# Minibinder variants against an addiction module antidote-like protein

The target is an addiction module antidote-like protein from Enterobacteriaceae.

Target sequence: MIGRMKNPPHPGGLIAETLEESGMSIRELAKRLDVAPSTLARLVNEQSAISAEMAIRLAAVIGGAPHLWLGMQMDYDIARAEKVVDISHLAPIDQQDTTESPAHH

Starting binder sequence: SKIEEILRNPNVPQDDKDDVQLALKFLRAGKIRSAYAIIAHMSVDVEDADTLDQVKGALEELGKKLEEQAAAAQ

All structures and binding changes here come from computational assessment of predicted interfaces, not from measurement.

## Round 1: A to S at position 37, I to H at position 39

Predicted binding is weaker with this pair, so the starting sequence remains the working design. Binder A37 and I39, on helix 3, originally rest against target P9 and I2, respectively. The variant cannot be placed reliably. Adding polarity at nonpolar contacts may be the problem, though either mutation could be responsible.

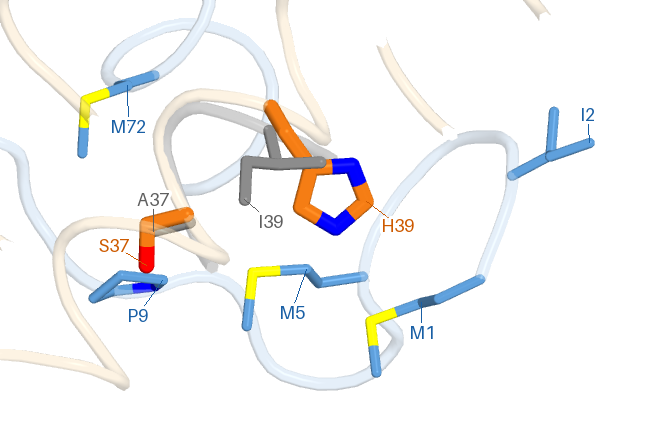
Binder A to S at position 37 and I to H at position 39, with old side chains gray, new ones orange, and target residues including I2 and P9 blue. Throughout, dashed lines are the polar contacts of just the one model drawn; the description keeps to bonds found in a majority of the models.

## Round 2: F to G at position 26, K to G at position 31

The double glycine variant underperforms in silico and is dropped. Binder F26 covers target L14 and E17, while binder K31 touches E17 and forms a salt bridge with target E20. Glycine removes both side chains and may loosen helix 2. No dependable binding pose remains.

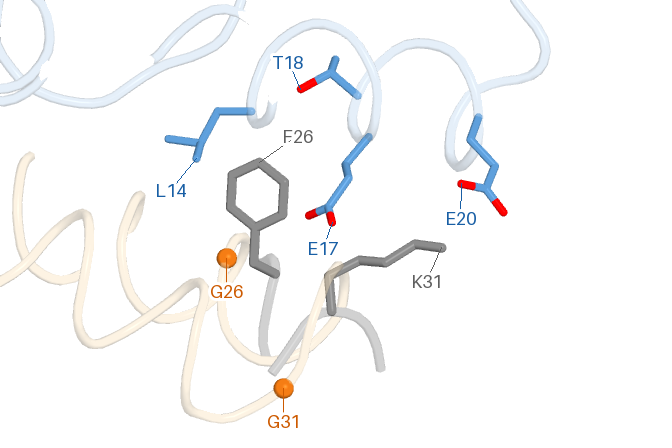
F to G at position 26 and K to G at position 31, overlaid on the earlier pose beside target L14, E17 and E20.

## Round 3: S to M at position 34, I to L at position 38

These mutations bring a predicted loss and are not kept. Binder S34 touches target L14 and hydrogen-bonds to E17, and binder I38 lies against target L14 and L68. The new pose is uncertain, but methionine may crowd the site, or leucine's different branching may fit poorly.

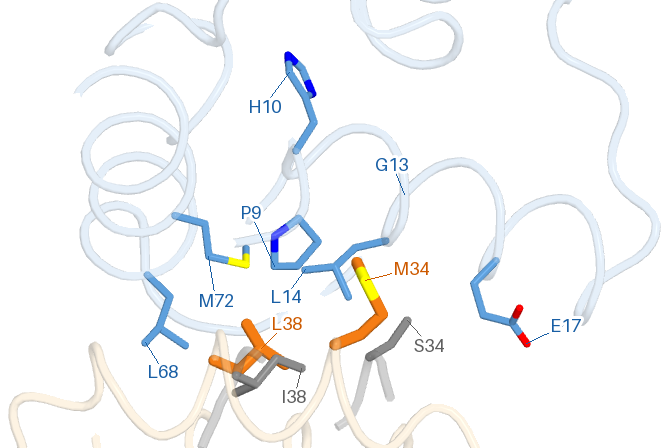
S to M at position 34 and I to L at position 38, near target L14, E17 and L68.

## Round 4: A to V at position 29, S to A at position 34

Predicted binding is essentially unchanged, and the working design stays. Binder V29 meets target E21 just as alanine does. Binder A34 touches target E17 without serine's hydrogen bond, while binder K31 gains a salt bridge to E17 and contact with E21, which may compensate.

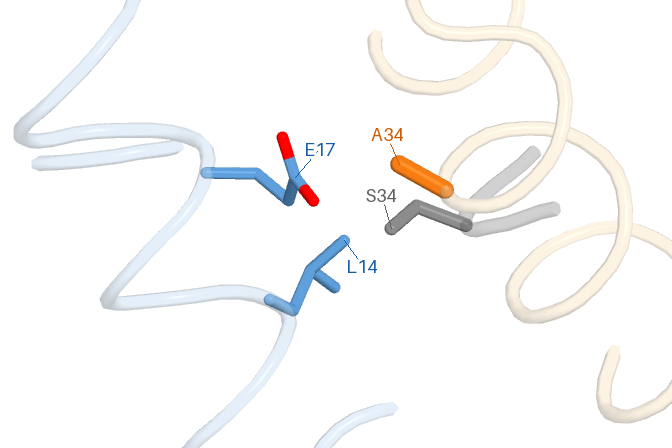
S to A at position 34, beside target L14 and E17.

## Round 5: D to P at position 15, E to R at position 60

This pair performs about the same in silico and is set aside. Binder D15 rests on target A65, which proline only grazes. Binder position 60 hardly reaches target I2 with either charge, so both sites look peripheral.

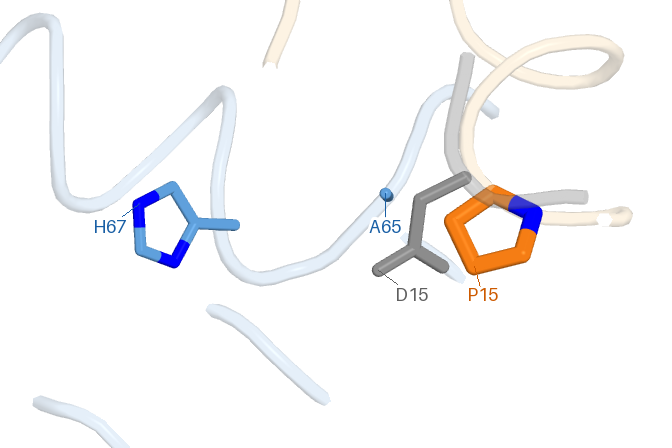
D to P at position 15, near target A65 and H67.

## Round 6: S to A at position 34

Alone, this mutation leaves predicted binding about level and is not adopted. Alanine only brushes target L14 and E17, and the hydrogen bond disappears. Binder K31 again pairs with E17, suggesting that the serine hydroxyl is dispensable when lysine can serve the same carboxylate.

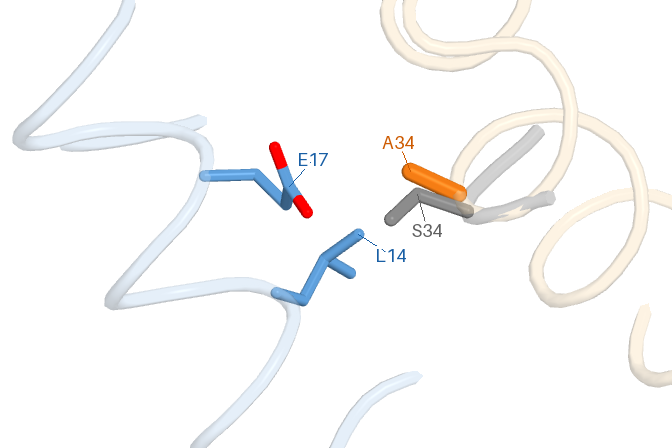
S to A at position 34, with target L14 and E17.

## Round 7: L to G at position 22, A to M at position 37

The variant is predicted to bind more weakly and is discarded. Binder L22 normally lies across target I62, G63 and G64. Glycine gives up that packing, while methionine may be too large for the space beside target P9. With no trustworthy pose, neither explanation can be singled out.

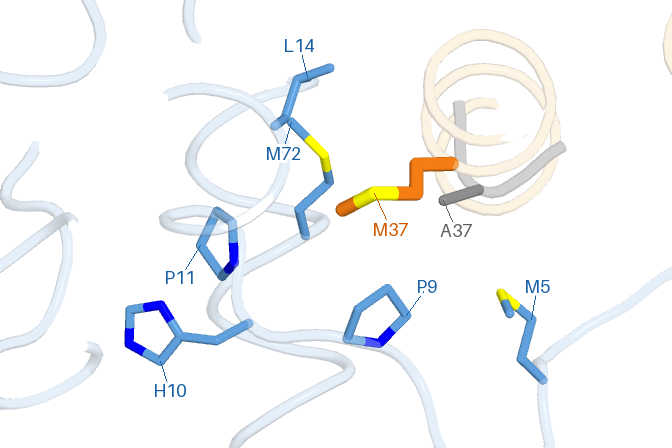
A to M at position 37, among target residues including M5, P9 and M72.

## Round 8: D to F at position 18, E to Y at position 60

There is no clear predicted gain or loss, so neither mutation stays. Binder F18 keeps aspartate's contact with target G64, and binder Y60 now rests against target I2. Elsewhere, binder R33 gains a hydrogen bond to the backbone of target N7, but binder L22 loses target I62. These shifts may cancel out.

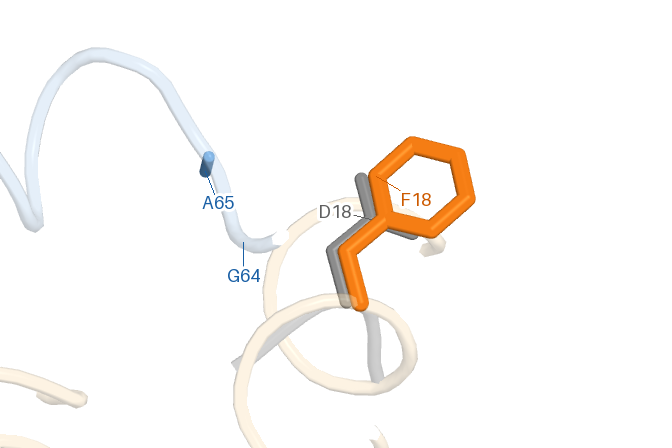
D to F at position 18, beside target G64 and A65.

## Round 9: S to A at position 34, K to F at position 56

Predicted binding is improved, and both mutations enter the working design. On helix 4, binder K56 contacts target I2, whereas phenylalanine reaches both M1 and I2, plausible partners for a nonpolar ring. Binder A34 touches target E17, and binder K31 adds its E17 salt bridge and packing against target E20. Since A34 alone is neutral, F56 probably supplies the gain, although it is not tested separately.

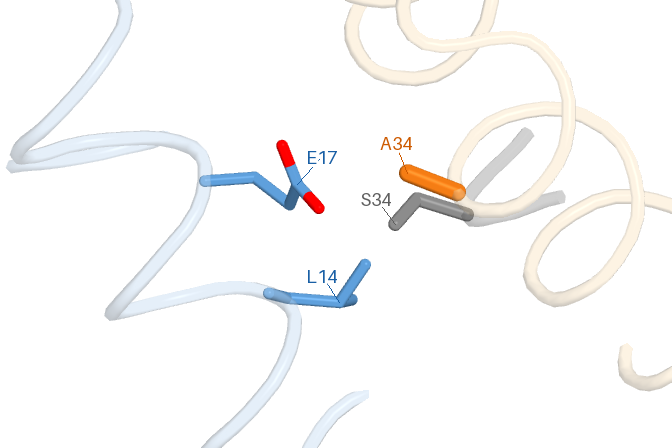
S to A at position 34, facing target L14 and E17.

## Round 10: H to F at position 41

This single mutation gives a large predicted gain and is carried forward. In the working design, H41 on helix 3 lies against target L68, G71 and M72 and hydrogen-bonds to D75. Phenylalanine gives up that bond, keeps the packing and adds target H67. Because G71 has no side chain, it probably leaves a shallow, largely nonpolar hollow where a hydrophobic ring is worth more than the hydrogen bond.

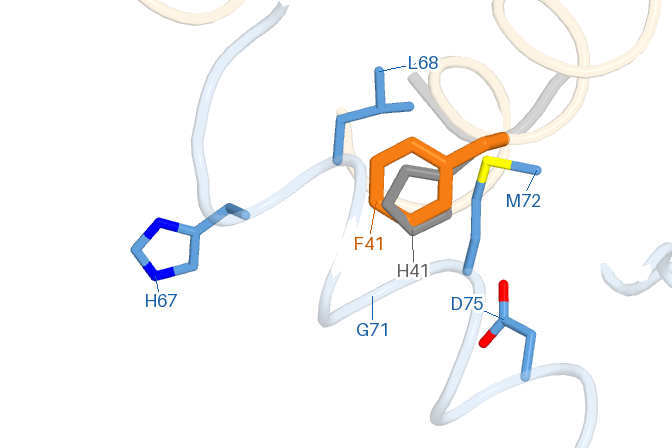
H to F at position 41, against target H67, L68, G71, M72 and D75.

## Round 11: F to R at position 26

Predicted binding is far weaker with arginine, so F26 stays. The ring's packing against target L14 and E17 gives way to an uncertain pose. Nearby target glutamates make a positive charge look attractive, but it apparently cannot replace the nonpolar cover over L14.

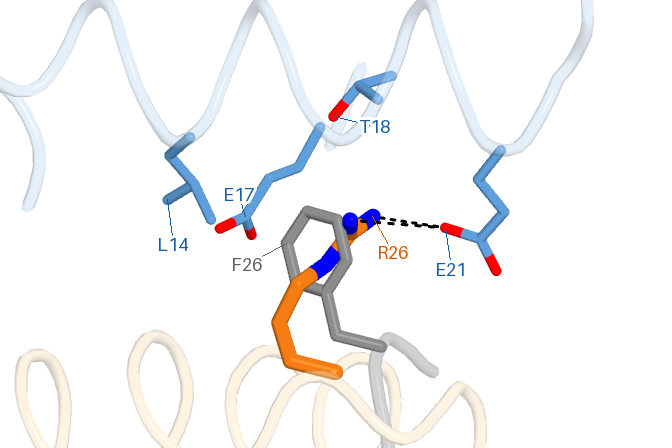
F to R at position 26, near target L14, E17, T18 and E21.

## Round 12: D to S at position 45, L to R at position 52

This variant outperforms the working design in silico and replaces it. Neither binder position, 45 on helix 3 or 52 on helix 4, contacts the target consistently before or after, so contacts do not explain the gain. The binder does become less negative, which might help against a target rich in acidic residues.

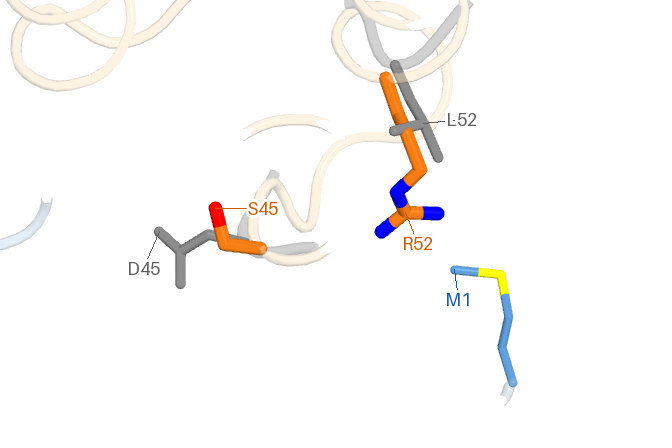
D to S at position 45 and L to R at position 52, with target M1.

## Round 13: F to H at position 26, V to S at position 44

A large predicted loss rules this pair out. Binder H26 keeps contact with target E17 and hydrogen-bonds to E21, but no longer covers L14. Binder V44 sits against target G3 and R4, which serine scarcely reaches. Both mutations sacrifice nonpolar packing, so both may contribute.

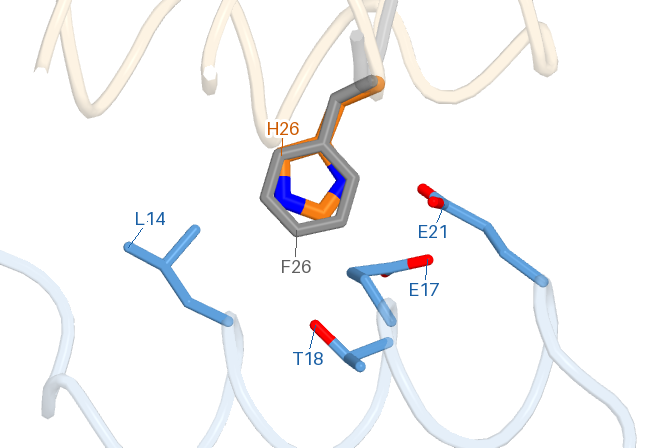
F to H at position 26, beside target L14, E17, T18 and E21.

## Round 14: D to Y at position 18, I to V at position 38

Predicted binding holds roughly steady, and the working design is retained. Binder Y18 adds target A65 to the existing G64 contact without evident benefit. Binder V38 still reaches target L14 and L68, suggesting that a smaller beta-branched side chain is enough.

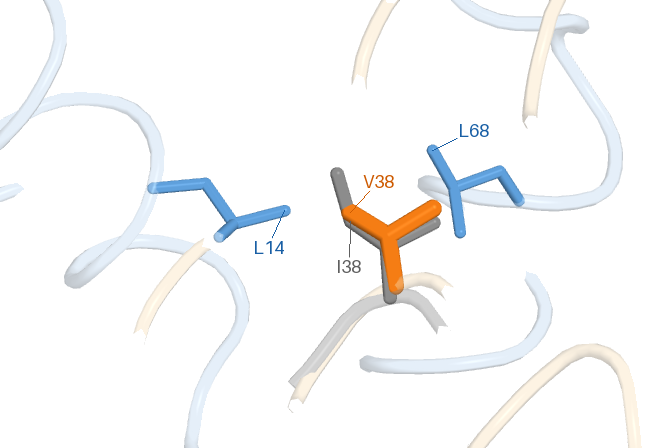
I to V at position 38, with target L14 and L68.

## Round 15: F to I at position 26, R to M at position 52

Predicted binding is sharply reduced, and neither mutation is kept. The variant has no reliable pose. Binder R52 makes no lasting target contact, so suspicion falls on isoleucine failing to reproduce the ring's fit over target L14 and E17. Losing the charge at position 52 could also matter.

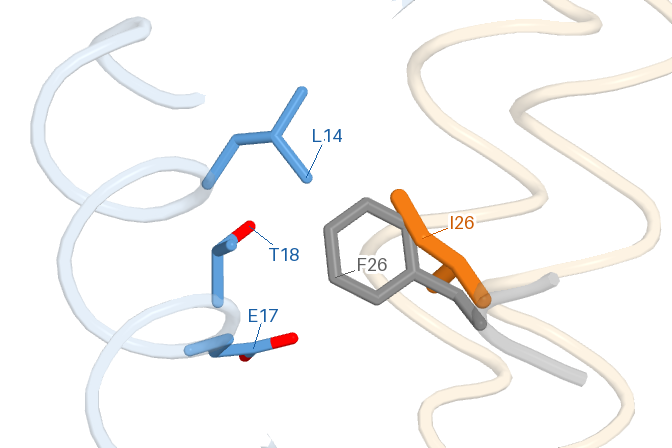
F to I at position 26, near target L14, E17 and T18.

## Round 16: F to A at position 26

The alanine variant is predicted to bind much more weakly and is dropped. No convincing pose emerges, probably because a methyl group cannot span target L14 and E17. As alanine suits helices well, the missing ring is a likelier cause than a disturbed backbone.

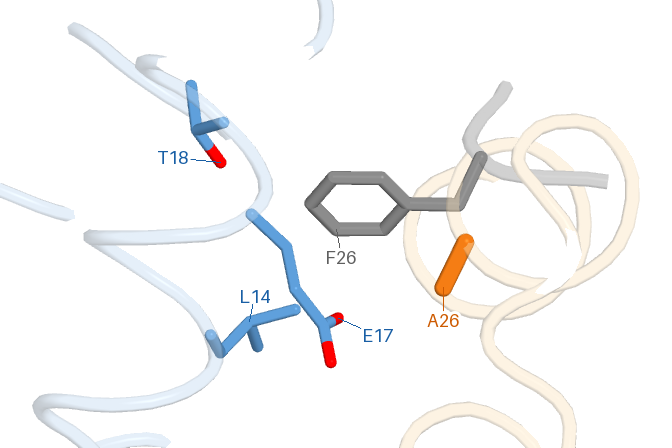
F to A at position 26, facing target L14, E17 and T18.

## Round 17: A to P at position 34, F to E at position 41

The pair underperforms in silico and is not adopted. Binder E41 still touches target L68, G71 and M72, but loses H67 and puts a negative charge near D75, where repulsion is likely. Binder P34 keeps contact with target E17, and binder K31 now packs there too, though proline could strain helix 3.

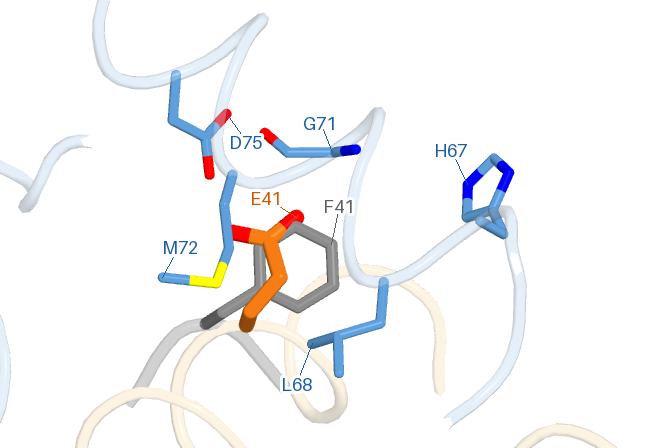
F to E at position 41, among target H67, L68, G71, M72 and D75.

## The final design and what the predictions favor

The best design comes from round 12, with far stronger predicted binding than the start. It carries S to A at position 34, H to F at position 41, D to S at position 45, L to R at position 52 and K to F at position 56.

Final sequence: SKIEEILRNPNVPQDDKDDVQLALKFLRAGKIRAAYAIIAFMSVSVEDADTRDQVFGALEELGKKLEEQAAAAQ

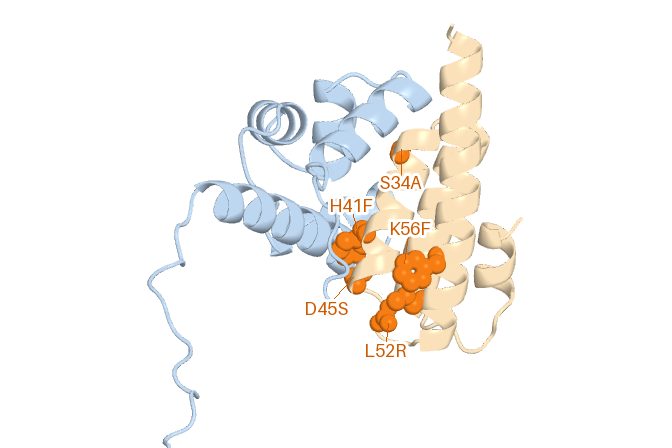
The final complex, with the target pale blue, the binder pale orange and side chains that differ from the start as orange spheres.

Above all, the predictions favor phenylalanine at binder position 26, over target L14 and E17, and at position 41, against target H67, L68, G71, M72 and D75. Nonpolar packing surrounds these rings: binder L22 meets target I62 to G64, isoleucine or valine at binder position 38 meets target L14 and L68, and binder V44 meets target G3 and R4. Binder K31 supplies a positive charge for target E17 and E20, while binder position 34 accepts a small alanine or serine.

Binder S45 and R52 are favored as a pair, for unclear reasons. Binder F56 accompanies a predicted gain, although its contacts do not persist in the final interface. Binder positions 15, 18, 29 and 60 appear tolerant of the mutations tried.

The predictions argue most strongly against replacing binder F26. On the less certain evidence of paired mutations, they also disfavor an acidic residue facing target D75, glycine in place of interface side chains, extra bulk at binder positions 34 and 37, and polar groups at nonpolar contacts.